Researcher: How does an antibody grip a surface where arginines, lysines and histidines surround a few hydrophobic side chains? The site is a largely helical patch on a helix-turn-helix transcriptional regulator from Paenibacillaceae.

The target is: MEKVNIETNFERLAEKHRLTQREKEILSYWMRDYDYKHIGILLGISHHTVKVHISRINLKLQVNSKASLILKLISA

The starting Fv is: VH: QVQLVQSGAEVKKPGSSVKVSCKASGGTFRSYDVSWVRQAPGQGLEWMGGIITAIDKANYAQKFQGRVTITADESTSTAYMELSSLRSEDTAVYYCARADEDTLTLQFWGQGTLVTVSS VL: DIQMTQSPSSLSASVGDRVTITCRASQSVEELLNWYQQKPGKAPKLLIYAANLLQSGVPSRFSGSGSGTDFTLTISSLQPEDFATYYCQQYSLSSYTFGQGTKVEIK

The two are predicted to dock like this:
């Protein structure tokens, strides 16, 4: 199990793909399996806006699902 | 503070092309989307397209697909919109706008560039 | 592309009136809808985002409501400085689509 690699690779991928600070915050919660609603509450924004942020994160990271996002973090 | 400064007014003949620039200062150019919105005299706002500068990926409104090209130059923090095959109905003020990173709203607008297409 | 239709195209009202402007999307945009104010010769200014959230510095007489396809901007008591054109704008997909605008004129 490579949990340490996930945290290290998160920072590397966020820098490589030029995520905004807000995108990094959302990604960190999304990876810990928080849903849109909880993330919205935690960050003080609409959960519908969180969905758009996640869509843009997926575009920047060149993934199309949470599963492929997780695989990218494990293998990076 | 994000500031967007656009290139100056242009007068063009039908059939030609125009390229409008939008230089950003303040904040990080690479991390934000840049949109292009035009407004013909006495008419409403019309989104033409935008670019995700982090991945250099442009997206266009269906109406402008094939005539508009949106690009960005990171080294100069400048986005460009080029509209080809100009006709008189393309006479408009062209704005660049940049989304707020928190709300994704278009909060930072350039001063606008008047493009006049006349024979 | 998502089409945004505003109604009415224009209206005349007196200072103090309650004004409502509607916006309809051709398909659901959830709550990913903004309202902008534009005065002649100026760039648009954000009023409301995410259907009902007031932008910082915007007077509380402005409010937004709706979700899905039907949205309303309300000005509870029209002021002289509210004479402007108002636009709705969706951001639910990788595009930003504006309504055609509603011009508010003071009688």

Modeller: All structures and binding effects here are predictions from assessing modelled interfaces, not measurements. H: and L: mark the antibody's heavy and light chains, each numbered sequentially; target residues have no prefix.

Initially, H:D33 forms a salt bridge with R56, H:D102 with R22, and L:E30 with K51. H:L104 lies against V52, H53 and R56, and H:I55 against L59 and K60.

Researcher: What happens with E to L at position H:101 and L to F at position L:32?

Modeller: The candidate ranks worse than the start. H:E101 originally contacts T20, and L:L32 contacts H48 and V52. No reliable pose emerges afterwards, and neither substitution can be blamed individually.

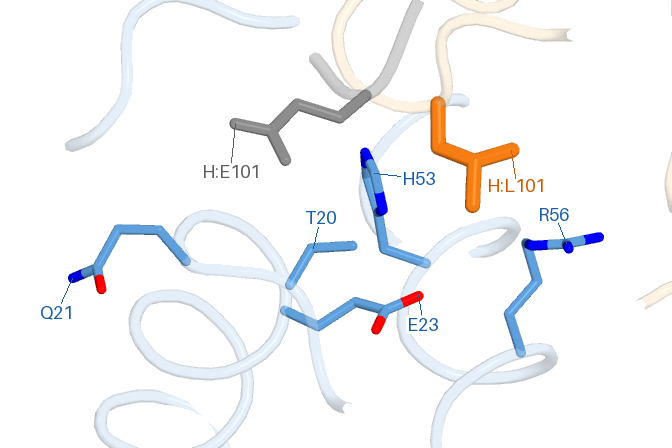
E to L at position H:101 near T20 and Q21, with the old side chain gray, the new orange and target residues blue. Here and below, any dashes link polar atoms that lie close in one sampled model; the text follows the consensus of the predictions, so the two can differ.

Researcher: And L to Q at position H:104 with E to Y at position L:31?

Modeller: Computed binding goes down. Polar glutamine may suit the V52 patch less than leucine does, but the residue touching H48, L:E31, changes too, and the new pose is uncertain.

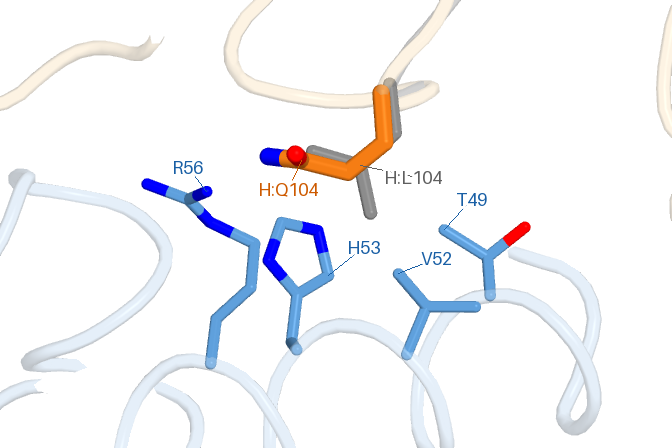
L to Q at position H:104, with V52, H53 and R56.

Researcher: What about D to F at position H:33?

Modeller: That is predicted to be very damaging. Phenylalanine cannot replace this CDR-H1 aspartate's salt bridge to R56, which may be why no dependable pose remains.

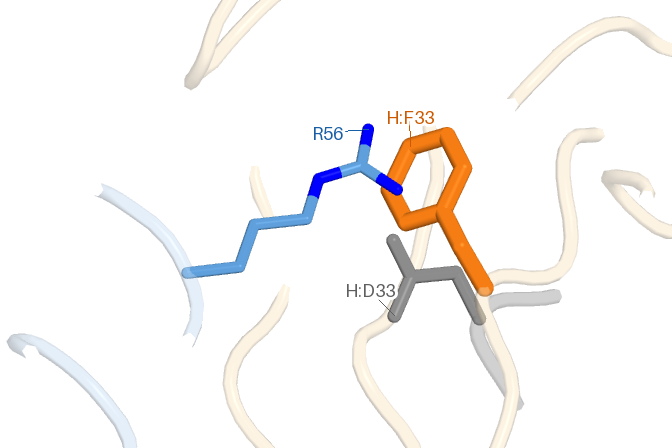
D to F at position H:33, beside R56.

Researcher: How does L to E at position L:32 fare?

Modeller: It is predicted to be tolerated, ranking about level, so the start remains the current lead. Glutamate keeps this CDR-L1 contact with H48 but loses V52, suggesting that contact is dispensable.

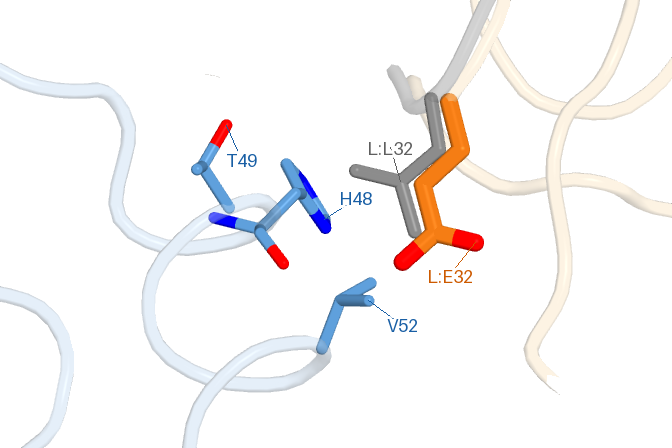
L to E at position L:32, with H48, T49 and V52.

Researcher: And D to Y at position H:33 with T to S at position H:103?

Modeller: The pair ranks far worse, with no trustworthy pose. H:T103 only grazes T49 beforehand, so I suspect the removal of R56's acidic partner.

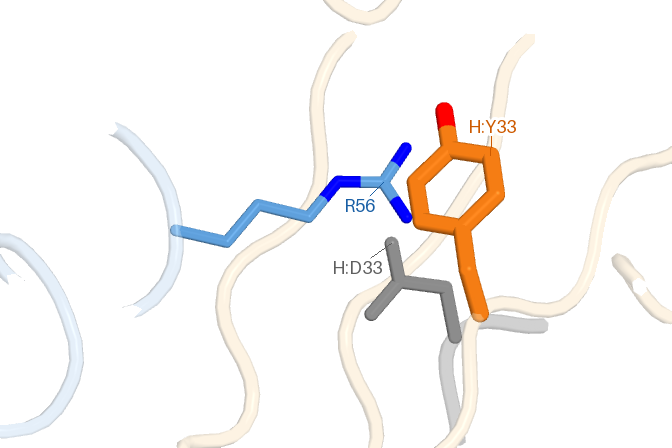
D to Y at position H:33, beside R56.

Researcher: What does D to Y at position H:33 do alone?

Modeller: Computed binding drops sharply, again without a settled pose, so the serine is not needed for the loss. Neither aromatic replacement can pair charges with R56, and their bulk may also interfere.

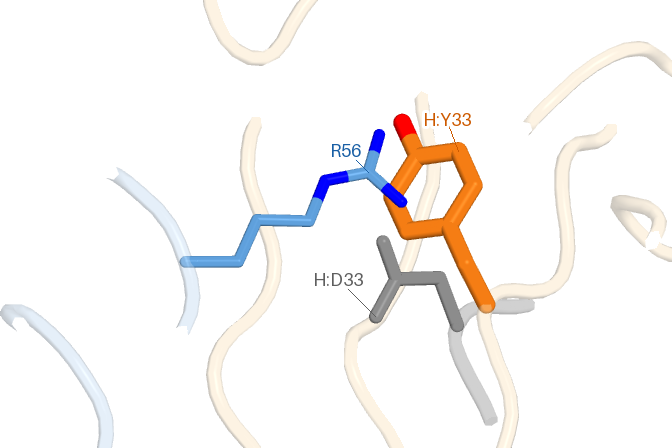
R56 and the substitution of D to Y at position H:33.

Researcher: Consider R to H at position H:30, A to Y at position H:54 and D to T at position H:102.

Modeller: This underperforms in silico. In the current lead, H:R30 touches R18, H:A54 meets R18 and K60, and H:D102 pairs with R22 while making a backbone hydrogen bond with H53. Losing the acid or crowding H:54 could matter, but the new geometry is unresolved.

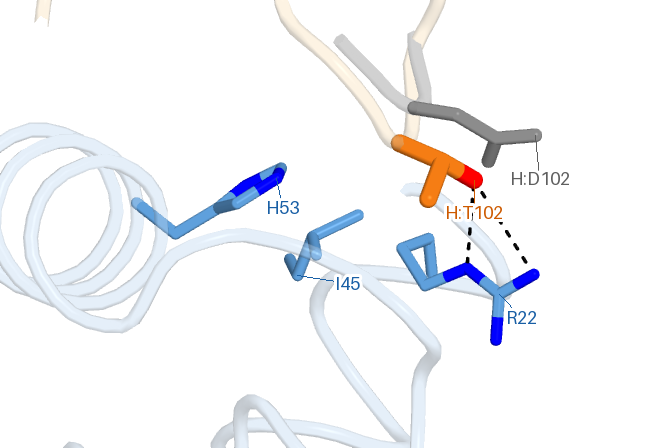
D to T at position H:102, with R22, I45 and H53.

Researcher: What of A to E at position H:54, E to L at position L:31 and Y to E at position L:91?

Modeller: They come out behind in the prediction. An acid near R18 and K60 looks complementary, but it is larger than alanine, and the candidate also replaces an H48 contact and the tyrosine that hydrogen-bonds to T49. With no credible pose, the cause stays open.

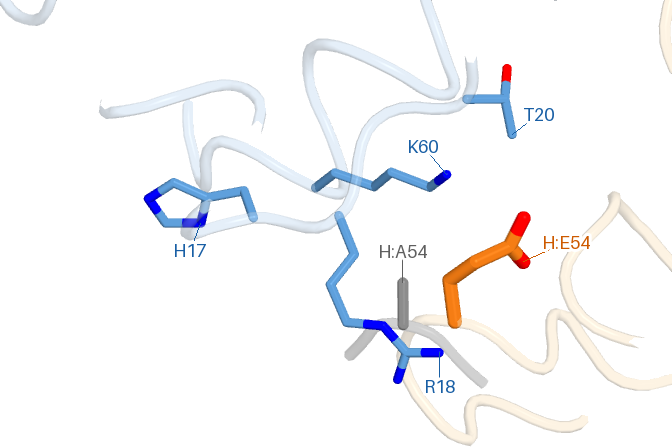
A to E at position H:54, near R18 and K60.

Researcher: And R to Y at position H:30, I to M at position H:52 and L to R at position L:53?

Modeller: This candidate ranks better and becomes the current lead. H:Y30 keeps the R18 contact without placing positive charges together. Flexible H:M52 rests against R56 and K60, which isoleucine hardly reaches. In CDR-L2, L:R53 touches I45 and hydrogen-bonds to the G44 backbone, whereas leucine has no lasting contact. Any of these might help. Meanwhile, L:E30 loses its hydrogen bond to H48, and L:L32 leaves V52.

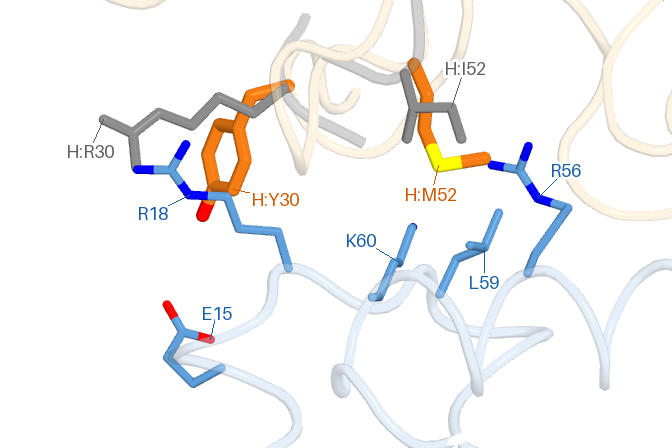
I to M at position H:52 and R to Y at position H:30, with R18, R56 and K60.

Researcher: What follows from A to L at position H:54, L to F at position H:104 and L to F at position L:93?

Modeller: Computed binding falls steeply. H:A54 already meets R18 and K60, H:L104 covers T49, V52, H53 and R56, and L:L93 lies along S55, R56 and L59. Enlarging them together may overfill the interface, though no firm pose confirms that.

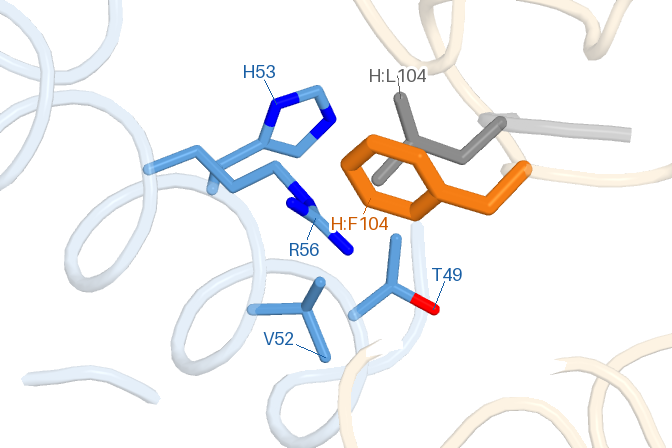
L to F at position H:104, with T49, V52, H53 and R56.

Researcher: How about S to H at position H:31?

Modeller: It is predicted to be advantageous and joins the current lead. Serine and histidine both contact T20. The ring may cover it more fully, but the contacts do not establish why it helps.

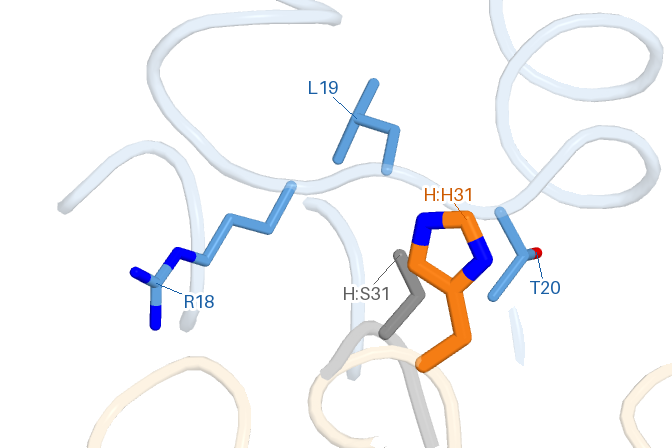
S to H at position H:31, with R18, L19 and T20.

Researcher: And Q to A at position H:107?

Modeller: That ranks worse. Neither residue steadily touches the target, yet L:Y91 loses its hydrogen bond to T49 and L:L93 loses R56 and L59. This CDR-H3 position may influence neighbouring loops indirectly.

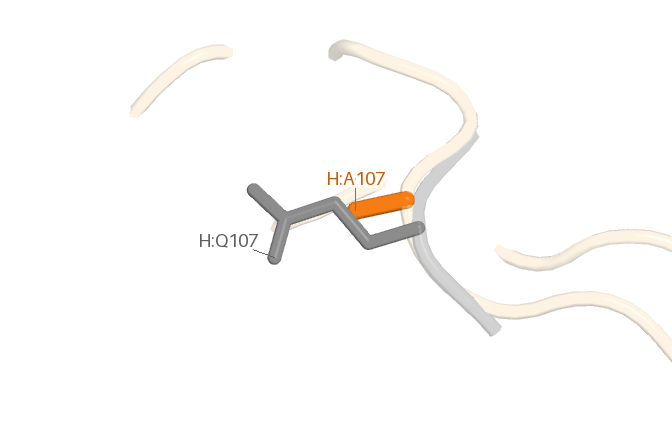
Q to A at position H:107, with no target residue close enough to draw.

Researcher: Consider E to H at position H:101, D to W at position H:102 and E to N at position L:30.

Modeller: The candidate comes out far behind in the prediction and cannot be placed reliably. It removes the acids paired with R22 and K51, plus the one against T20. Lost charge complementarity is plausible, as is crowding by tryptophan.

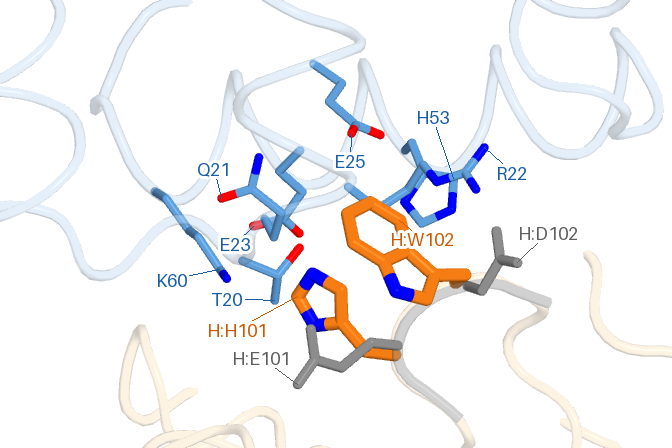
D to W at position H:102 and E to H at position H:101, overlaid on the earlier design's pose near T20, R22 and H53.

Researcher: What about T to I at position H:53 with Y to R at position L:96?

Modeller: The pair outperforms the current lead in silico and is carried forward. Position H:53 still only brushes R18, and L:96 still lacks a stable contact. However, H:H31 gains contact with L19 and a hydrogen bond to the R18 backbone, while H:A54 gains a backbone hydrogen bond with R18. The loops may be seated better, through either substitution or both.

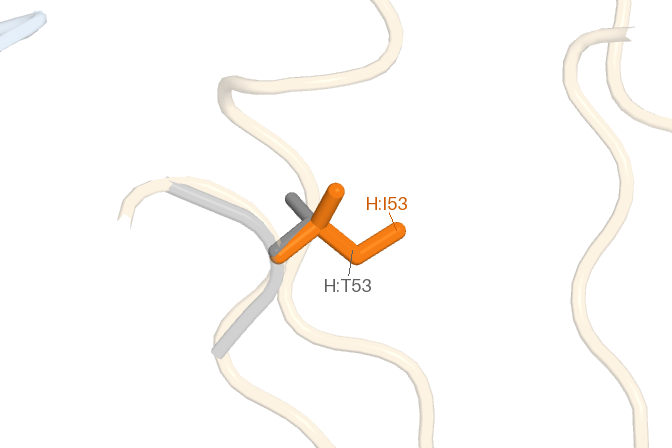
T to I at position H:53, with no target residue near enough to show.

Researcher: And Q to A at position H:107 with Y to F at position L:91?

Modeller: Computed binding is about unchanged, and neither is kept. H:107 stays off the target, while L:F91, lacking the hydroxyl, trades the T49 hydrogen bond for packing against V52. That might offset alanine's earlier cost, but the current lead has also changed since then.

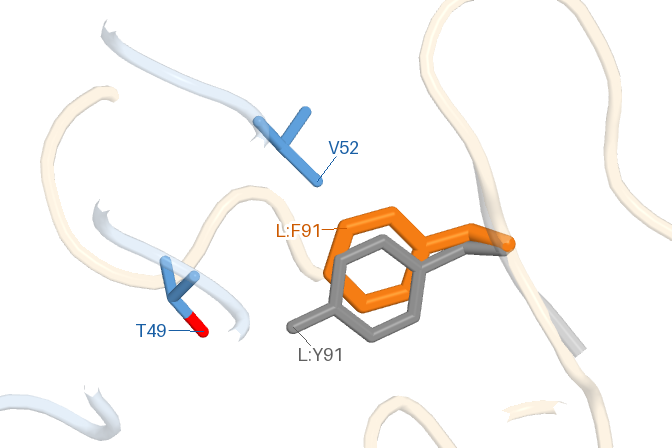
Y to F at position L:91, with T49 and V52.

Researcher: How do Y to W at position H:30, H to D at position H:31 and A to Y at position H:54 fare?

Modeller: They rank far worse. All the original residues engage R18, so these substitutions may disrupt a close fit around its loop. The resulting pose is too uncertain to say how.

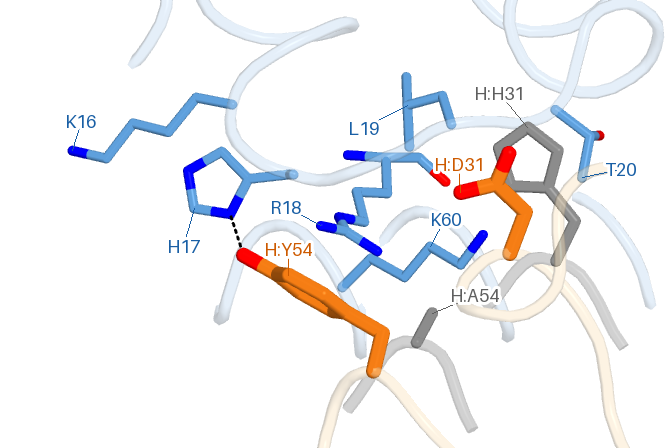
A to Y at position H:54 and H to D at position H:31, with R18, L19, T20 and K60.

Researcher: And Y to S at position H:30 with L to V at position L:93?

Modeller: This underperforms in silico. Serine still touches R18, but the hydrogen bonds from H:H31 and H:A54 to that residue disappear. Valine keeps S55 and R56 but misses L59. Shortening either side chain could be responsible.

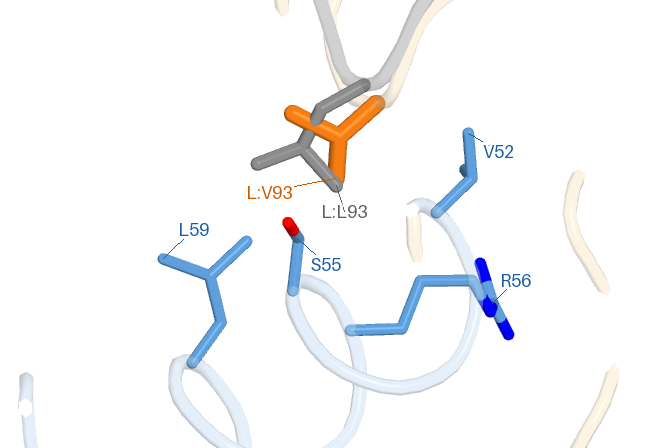
L to V at position L:93, with S55, R56 and L59.

Researcher: Which design is best overall?

Modeller: The one carrying H:Y30, H:H31, H:M52, H:I53, L:R53 and L:R96. It ranks far better than the start, and its confidently predicted interface also includes a salt bridge from framework residue H:E74 to R18.

Its sequence is: VH: QVQLVQSGAEVKKPGSSVKVSCKASGGTFYHYDVSWVRQAPGQGLEWMGGIMIAIDKANYAQKFQGRVTITADESTSTAYMELSSLRSEDTAVYYCARADEDTLTLQFWGQGTLVTVSS VL: DIQMTQSPSSLSASVGDRVTITCRASQSVEELLNWYQQKPGKAPKLLIYAANRLQSGVPSRFSGSGSGTDFTLTISSLQPEDFATYYCQQYSLSSRTFGQGTKVEIK

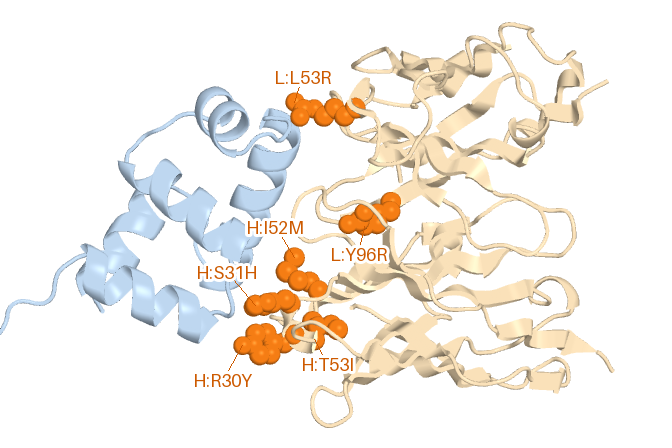
The final complex, with the target pale blue, the binder pale orange and side chains differing from the start as orange spheres.

Researcher: So what does this target want from a binder?

Modeller: The predictions favor acids facing its basic residues, most clearly H:D33 against R56. Support for H:D102 against R22 and L:E30 against K51 comes from combined substitutions, as does support for leucines at H:104 and L:93 along the helix.

Around the R18 loop, they favor histidine at H:31, alongside an uncharged tyrosine at H:30 and a small alanine at H:54. H:M52 and L:R53 extend the contact surface, while H:I53 and L:R96 may act indirectly; none of these four has an isolated benefit.

Avoid aromatics at H:33, stripping several acids at once, and enlarging closely packed positions together. Every candidate that enlarges H:A54 ranks worse, though always with other substitutions present.